Client: The target is a DNA-directed DNA polymerase from Vibrio.

Target sequence: MFEQYIKPNFDRKIIHIDMDCFYAAVEMRDFPQYRGRPLAVGGNEAQRGVLSTCNYEARKFGIRSAMPTAQAKKLCPQLLVVPGRMQVYKDVSAQIRAIFARYTKIIEPLSLDEAYLDVTECTHYKGSATLIAEAIRKDILDETGLTASAGVAQSSFWPR

Starting binder: SILEEAIELLKKLPDRPRRQSLRIMRHILRSGGPGNESAAKFLKYMFRRRLEKALDRRFFENQ

Structure prediction before any mutation:
Amino acid sequence: MFEQYIKPNFDRKIIHIDMDCFYAAVEMRDFPQYRGRPLAVGGNEAQRGVLSTCNYEARKFGIRSAMPTAQAKKLCPQLLVVPGRMQVYKDVSAQIRAIFARYTKIIEPLSLDEAYLDVTECTHYKGSATLIAEAIRKDILDETGLTASAGVAQSSFWPR
Amino acid sequence: SILEEAIELLKKLPDRPRRQSLRIMRHILRSGGPGNESAAKFLKYMFRRRLEKALDRRFFENQ
Repeated sequence: MFEQYIKPNFDRKIIHIDMDCFYAAVEMRDFPQYRGRPLAVGGNEAQRGVLSTCNYEARKFGIRSAMPTAQAKKLCPQLLVVPGRMQVYKDVSAQIRAIFARYTKIIEPLSLDEAYLDVTECTHYKGSATLIAEAIRKDILDETGLTASAGVAQSSFWPR
Repeated sequence: SILEEAIELLKKLPDRPRRQSLRIMRHILRSGGPGNESAAKFLKYMFRRRLEKALDRRFFENQ
């Protein structure tokens, strides 16, 4: 009977999952004409708005989140700025949380697009946290068309 | 050290994300101990991503 070793205190498997460029990525998914162009979700410069997120194309011009829209337009006059669609982002958030629930009940949502998962009890992929994280990322891509990033920690005395 | 770098990122977070992240750090370090390189790398990674996200969400939080 090998259960006497048993519940090692240090055998936790933790995943941090978050969406890449979340709001901008959703806009590019839903509006193909935005793809390949500098894009930001944010407020109108005429109303003294600021940016929320931007895509990789916009970042090449030095554009960053929280930047005043007027400043961003100076750096990149061709920048597309869209107001965003919060309900769509909430809907995607619900989708990805339902995906997390397939792998663990221990889910701490940190924001709409970000969560901390304890997958210690998950038996998928022989309990490999790395493979579980990759499977979650694949499920997200397959089911939402959006990419996610993952970090993995295993406080483990395996292997020694 | 990697843990020291993670703590510097943690200090840059706004109050609510910082308190939440501090609780997570305590949980992880209690489970794996402060000398665990894997835990330190994860915390650095997570706090960097969280800092980027906090800036991304500022627009909607001010609506």

Consultant: All structures and effects here are computed predictions, with no binding measurements behind them.

Client: The first step changes binder isoleucine 24 to valine and leucine 55 to proline. What happens?

Consultant: Ile24, in helix 2, packs against target Leu110 and Tyr116; Leu55, in helix 3, grazes target Ser65 and Ala66. The pair is predicted to weaken binding. Val24 loses Leu110, and although Pro55 packs against Ser65 and Ala66, proline may strain the helix.

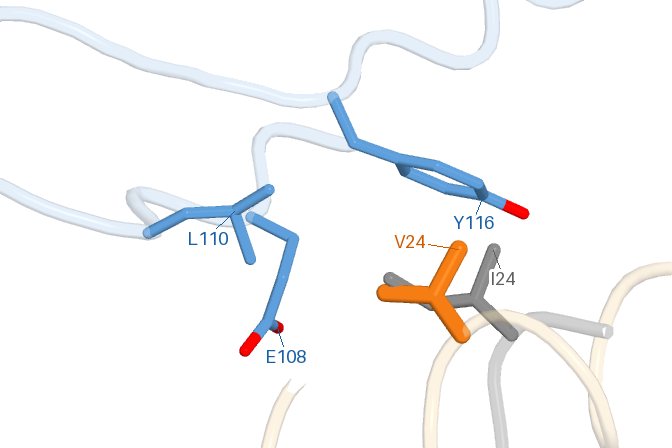
Isoleucine 24 to valine near target Leu110 and Tyr116, with the old side chain gray, the new orange and target residues blue. These views use one predicted model apiece and draw its polar contacts as dashes; the text counts only contacts that most of the models share.

Client: What about isoleucine 24 to valine with tyrosine 45 to arginine?

Consultant: Tyr45, in helix 3, lies against target Ala150 and Gly151, hydrogen bonding to the Ala150 backbone. The combination is predicted to be neutral, so the baseline stays. Arg45 trades that bond for one to target His16 and a salt bridge with Asp18, perhaps offsetting Val24's loss of Leu110.

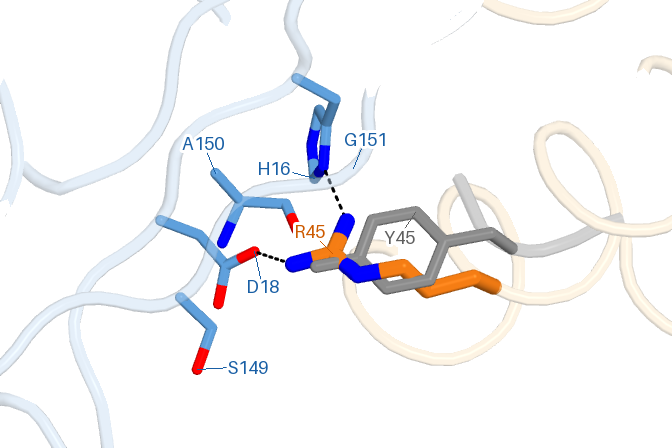
Tyrosine 45 to arginine near target His16, Asp18 and Ala150.

Client: And histidine 27 to phenylalanine with arginine 58 to histidine?

Consultant: His27 only brushes target Tyr116, and Arg58 target Ala66. This variant is a much poorer predicted binder. It has no reliable placement, which those light contacts do not explain.

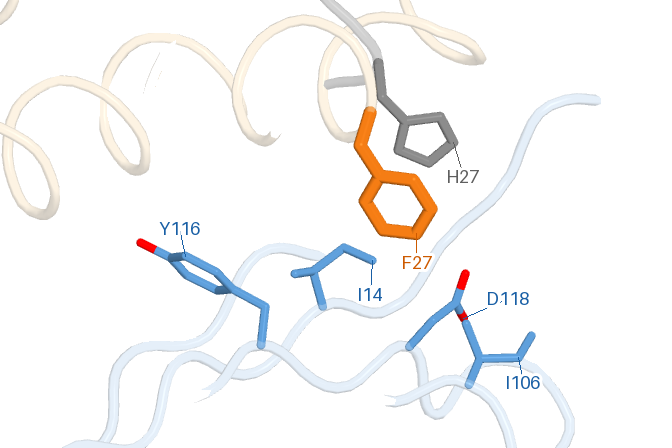
Histidine 27 to phenylalanine near target Tyr116 and Asp118.

Client: How about phenylalanine 42 to tryptophan and phenylalanine 60 to tyrosine?

Consultant: Both sit in helix 3. Phe42 nestles among target Ile14, His16, Tyr116 and residues 151 to 153; Phe60 meets target Tyr23, Val41, Met86 and Tyr89. The substitutions are expected to reduce affinity sharply. No dependable complex emerges, so either site may fit phenylalanine too closely to accept something else.

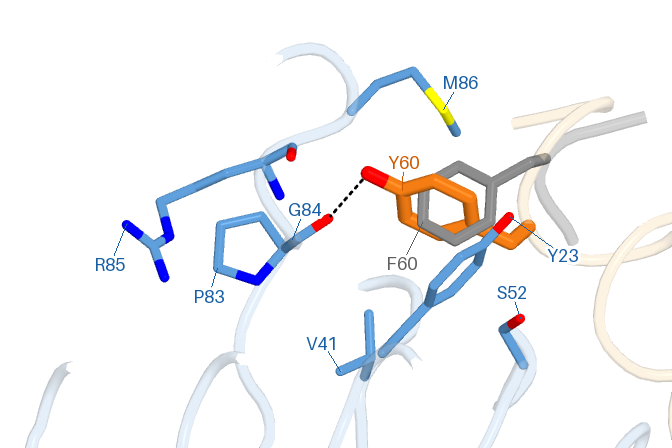
Phenylalanine 60 to tyrosine near target Tyr23, Val41 and Met86.

Client: Suppose we change glutamine 20 to glutamate and arginine 50 to histidine?

Consultant: Both touch target Leu110, and Arg50 forms a salt bridge with target Glu114. This step is predicted to be strongly deleterious. The binder's position becomes uncertain; adding negative charge and removing positive charge probably suits this acidic surface poorly.

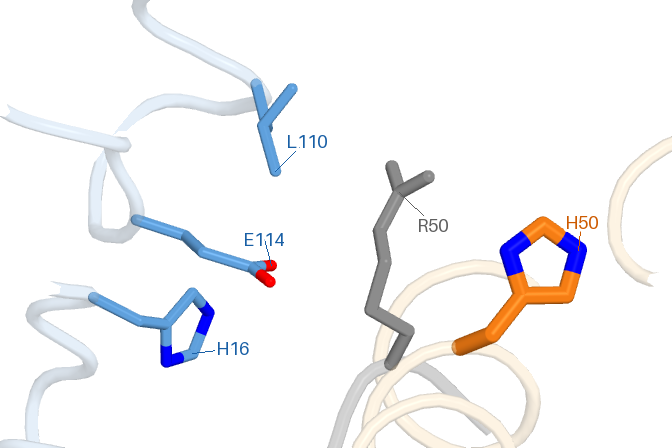
Arginine 50 to histidine near target Leu110 and Glu114.

Client: What do aspartate 56 to leucine and phenylalanine 59 to leucine do?

Consultant: Asp56 hydrogen bonds to target Ser65 and, through its backbone, Ser52. Phe59 covers target Gly42, Gly43, Val50 and Ser52. Together they are predicted to weaken binding greatly, leaving no trustworthy arrangement. Leucine offers neither a polar tip nor a flat ring to lie over glycines, and either loss could matter.

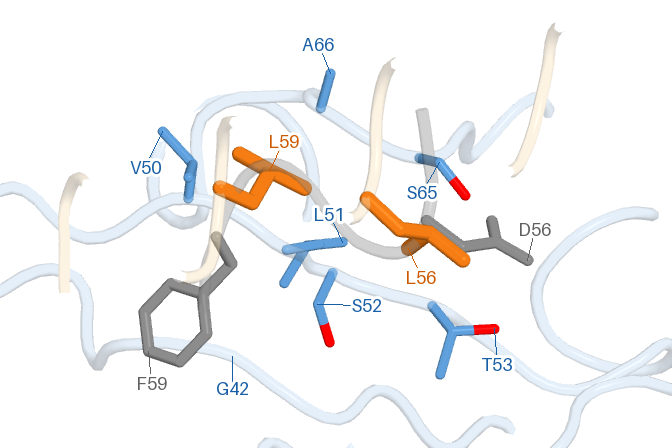
Aspartate 56 to leucine and phenylalanine 59 to leucine near target Gly42, Ser52 and Ser65.

Client: And phenylalanine 42 to asparagine with arginine 57 to lysine?

Consultant: Phe42 fills its largely hydrophobic site, while Arg57 hydrogen bonds to target Ser111. The result is a far poorer predicted binder, without a convincing fit. Small, polar asparagine plausibly leaves the site underfilled, though lysine may contribute.

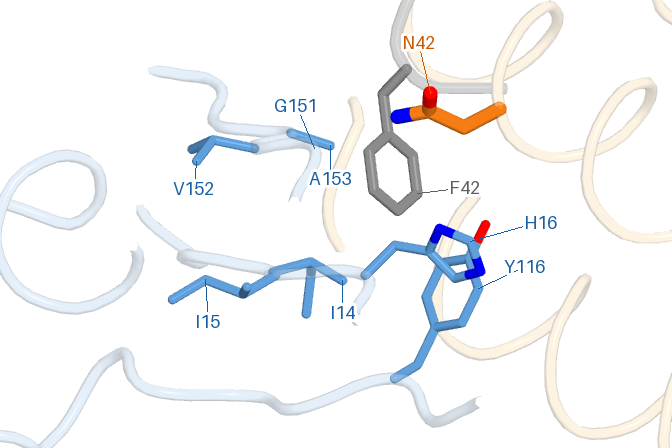
Phenylalanine 42 to asparagine near target Ile14, His16 and Tyr116.

Client: What about methionine 25 to leucine and aspartate 56 to glutamate?

Consultant: Met25 has no lasting target contact; Asp56 sits by target Ser52, Thr53 and Ser65. The pair is expected to enhance affinity and becomes the baseline. Glu56 gives up the Ser65 bond but keeps its backbone bond to Ser52 and now packs against that residue too. Its extra length may help, as may Leu25, which makes no steady contact but could stabilize helix 2.

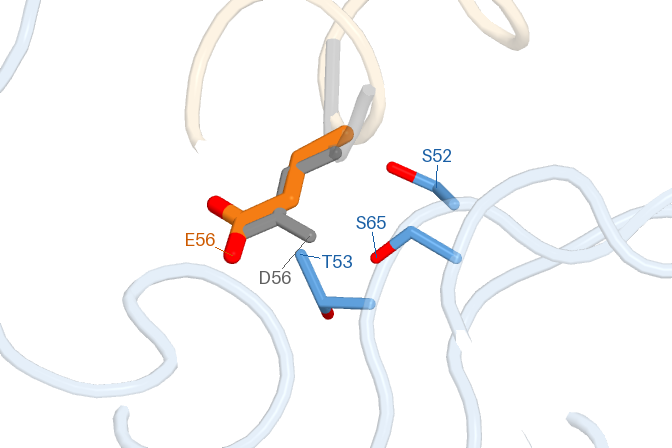
Aspartate 56 to glutamate near target Ser52, Thr53 and Ser65.

Client: From there, what of glutamine 20 to tyrosine and arginine 23 to lysine?

Consultant: In helix 2, Gln20 rests on target Leu110 and Arg23 pairs with target Glu108. A large drop in affinity is predicted. The binding geometry is unresolved; tyrosine might crowd the surface, or lysine might reach Glu108 less well.

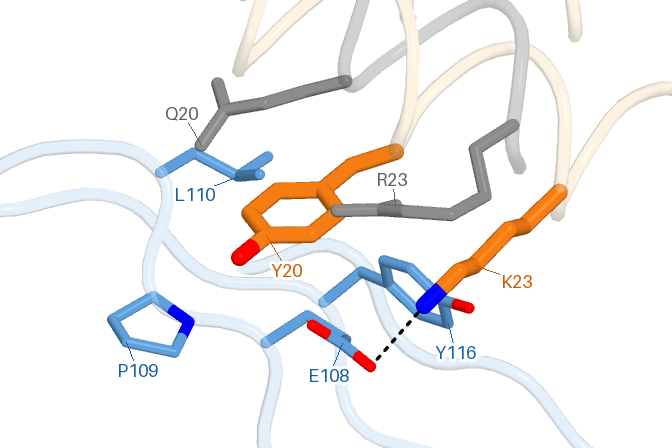
Glutamine 20 to tyrosine and arginine 23 to lysine near target Glu108 and Leu110.

Client: How do arginine 30 to glutamate and glutamate 56 to histidine fare?

Consultant: Arg30 makes no steady contact, while Glu56 lies against target Ser52 and Thr53. They are predicted to be highly deleterious. Glu30 skims target Lys7, His56 packs against Ser52 and Ser65, and binder Arg49 loses its salt bridge to target Asp20. Helix 3 may be seated less well.

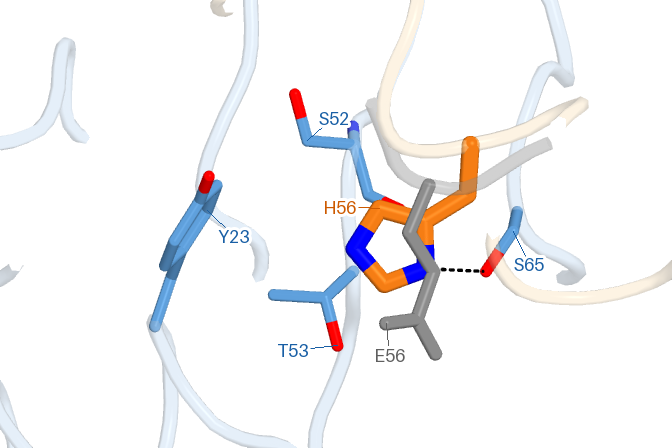
Glutamate 56 to histidine near target Ser52, Thr53 and Ser65.

Client: And glutamine 20 to aspartate with serine 31 to threonine?

Consultant: Gln20 contacts target Leu110, and Ser31 grazes the target's Pro8 to Arg12 stretch. Binding is predicted to weaken markedly. Thr31 packs against target Phe10, but Asp20 of the binder lands near target Glu108, where repulsion is likely. Binder Phe42 also loses target Ile15 and Tyr116.

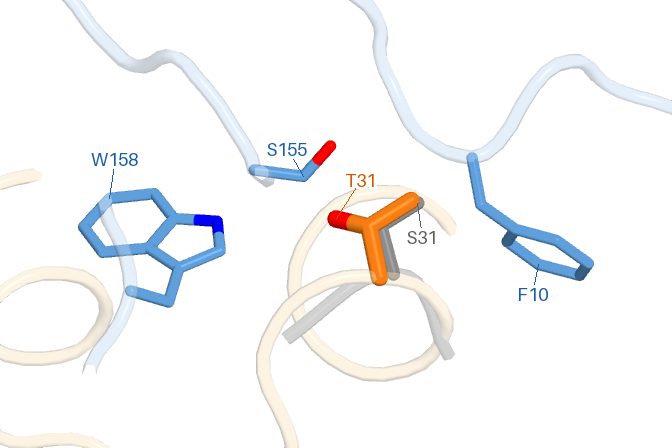
Serine 31 to threonine near target Phe10 and Trp158, with the old binder laid onto the new pose.

Client: What about glutamine 20 to phenylalanine and leucine 55 to tyrosine?

Consultant: Gln20 leans on target Leu110; Leu55 lightly touches target Ser65 and Ala66. This is a much poorer predicted binder, with no credible docked position. Every replacement of Gln20 so far accompanies a large predicted loss, suggesting glutamine suits the spot, though none was made alone.

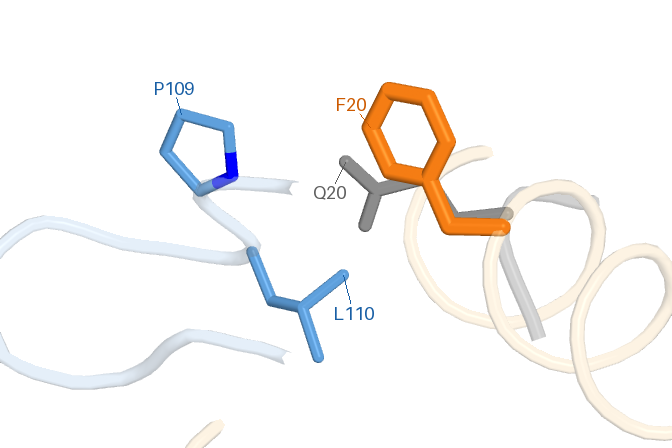
Glutamine 20 to phenylalanine near target Pro109 and Leu110.

Client: Suppose we take glutamate 56 to aspartate and phenylalanine 59 to valine?

Consultant: Glu56 packs against target Ser52 and Thr53, and Phe59 spans the two target glycines. The step is expected to reduce affinity. Asp56 regains the Ser65 bond, while Val59 contacts target Val50, Leu51, Ser52 and Ala66 but leaves Gly42 and Gly43, probably for lack of reach.

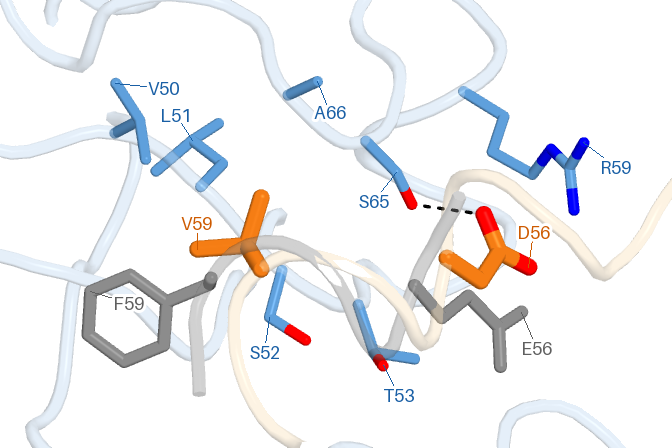
Glutamate 56 to aspartate and phenylalanine 59 to valine near target Val50, Ser52 and Ser65.

Client: How about serine 31 to glutamate and glycine 32 to phenylalanine?

Consultant: Both barely reach the target around Asn9 and Phe10. These substitutions are predicted to strengthen binding and join the baseline. Glu31 forms a salt bridge with target Arg12, and Phe32 packs against target Arg12, Ile14, Ala153, Gln154 and Ser155. Together they appear to extend the interface onto underused surface.

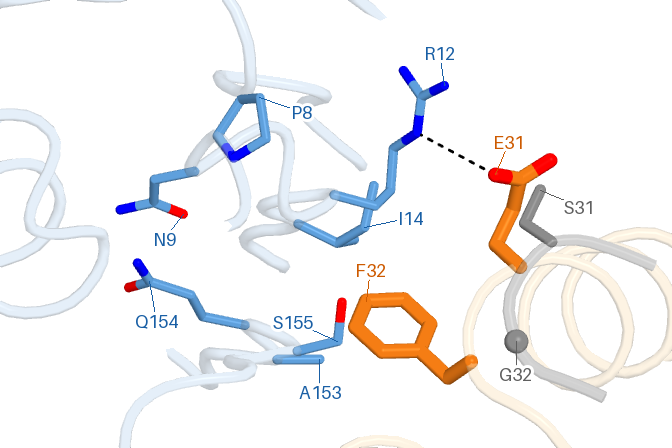
Serine 31 to glutamate and glycine 32 to phenylalanine near target Arg12, Ile14 and Gln154.

Client: Then histidine 27 to tyrosine and phenylalanine 32 to isoleucine?

Consultant: His27 brushes target Tyr116, and Phe32 holds the patch just described. The pair is predicted to be severely deleterious. Tyr27 packs against Tyr116 and hydrogen bonds to target Asp118, but binder Ile28 and Phe42 lose Tyr116, and Ile32 misses Ile14 and Ser155. The new ring may displace useful packing while isoleucine covers less.

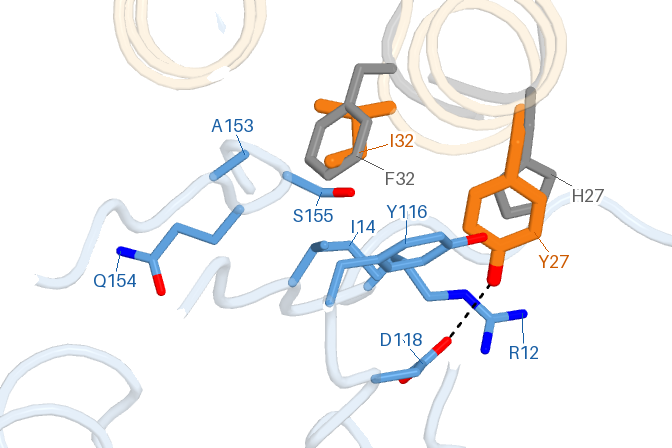
Histidine 27 to tyrosine and phenylalanine 32 to isoleucine near target Ile14, Tyr116 and Asp118.

Client: What do aspartate 15 to proline and isoleucine 24 to valine give?

Consultant: Asp15 has no stable target contact; Ile24 bridges target Leu110 and Tyr116. They give a poorer predicted binder. Val24 again loses Leu110, and binder Arg57 loses a salt bridge to target Glu114. Pro15 stays off the target but might disturb helix 2.

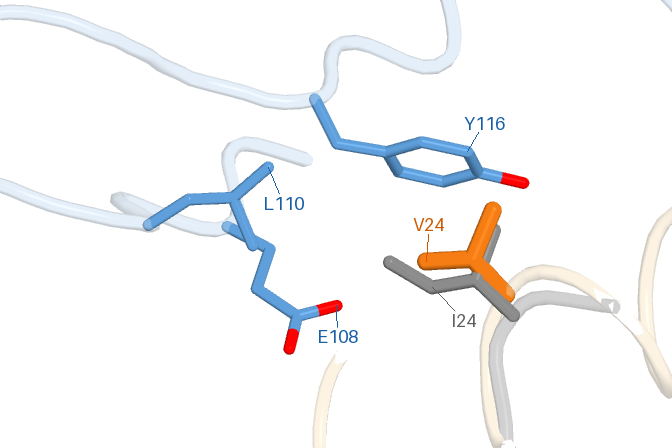
Isoleucine 24 to valine near target Glu108, Leu110 and Tyr116.

Client: And isoleucine 24 to valine with isoleucine 28 to valine?

Consultant: Both pack against target Tyr116, with Ile24 also on Leu110 and Ile28 on Ile14. Predicted affinity is essentially unchanged, and the baseline stands. Val28 keeps both partners, while Val24 keeps only Tyr116. New links from binder His27 to target Asp118 and binder Glu31 to target Lys7 may compensate. Valine 24 thus accompanies a predicted loss only alongside a proline, which suggests the prolines bear much of the cost.

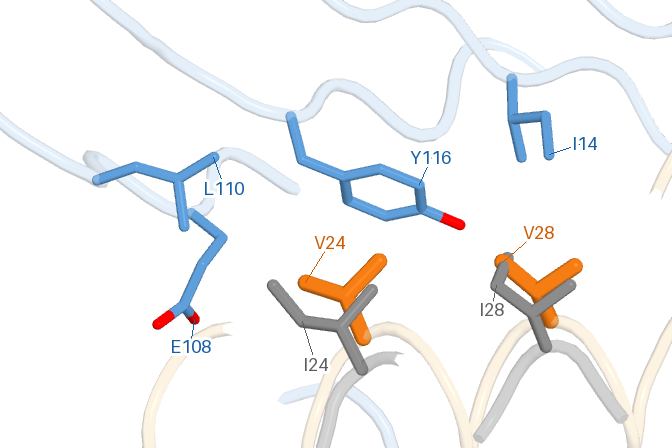
Isoleucine 24 to valine and isoleucine 28 to valine near target Ile14, Leu110 and Tyr116.

Client: Which design comes out best?

Consultant: The one carrying Leu25, Glu31, Phe32 and Glu56 is a far better predicted binder than the start, with a confidently modelled interface.

Its sequence: SILEEAIELLKKLPDRPRRQSLRILRHILREFGPGNESAAKFLKYMFRRRLEKALERRFFENQ

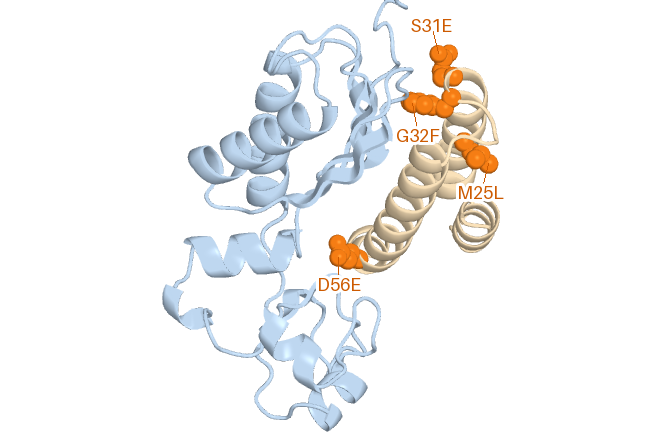
The final complex, with the target pale blue, the binder pale orange and side chains differing from the start as orange spheres.

Client: What does this target want from a binder?

Consultant: The predictions favor phenylalanines at binder positions 32 and 42 around target Ile14 and Ala153, at 59 over Gly42 and Gly43, and at 60 against Tyr23 and Met86. They favor aliphatic side chains at 24 and 28 on target Tyr116, and tyrosine or arginine at 45.

Binder Arg23, Arg49, Arg50, Lys53 and Arg57 supply positive charge for the target's Asp18, Asp20, Glu108, Asp113 and Glu114. Glutamate is favored at 31, facing target Arg12, and at 56, beside target Ser52.

Since substitutions came in pairs, individual blame is tentative, but the predictions argue against helix prolines, acidic or aromatic residues at 20, larger rings at 27, leucine or histidine at 56, and replacing the four phenylalanines.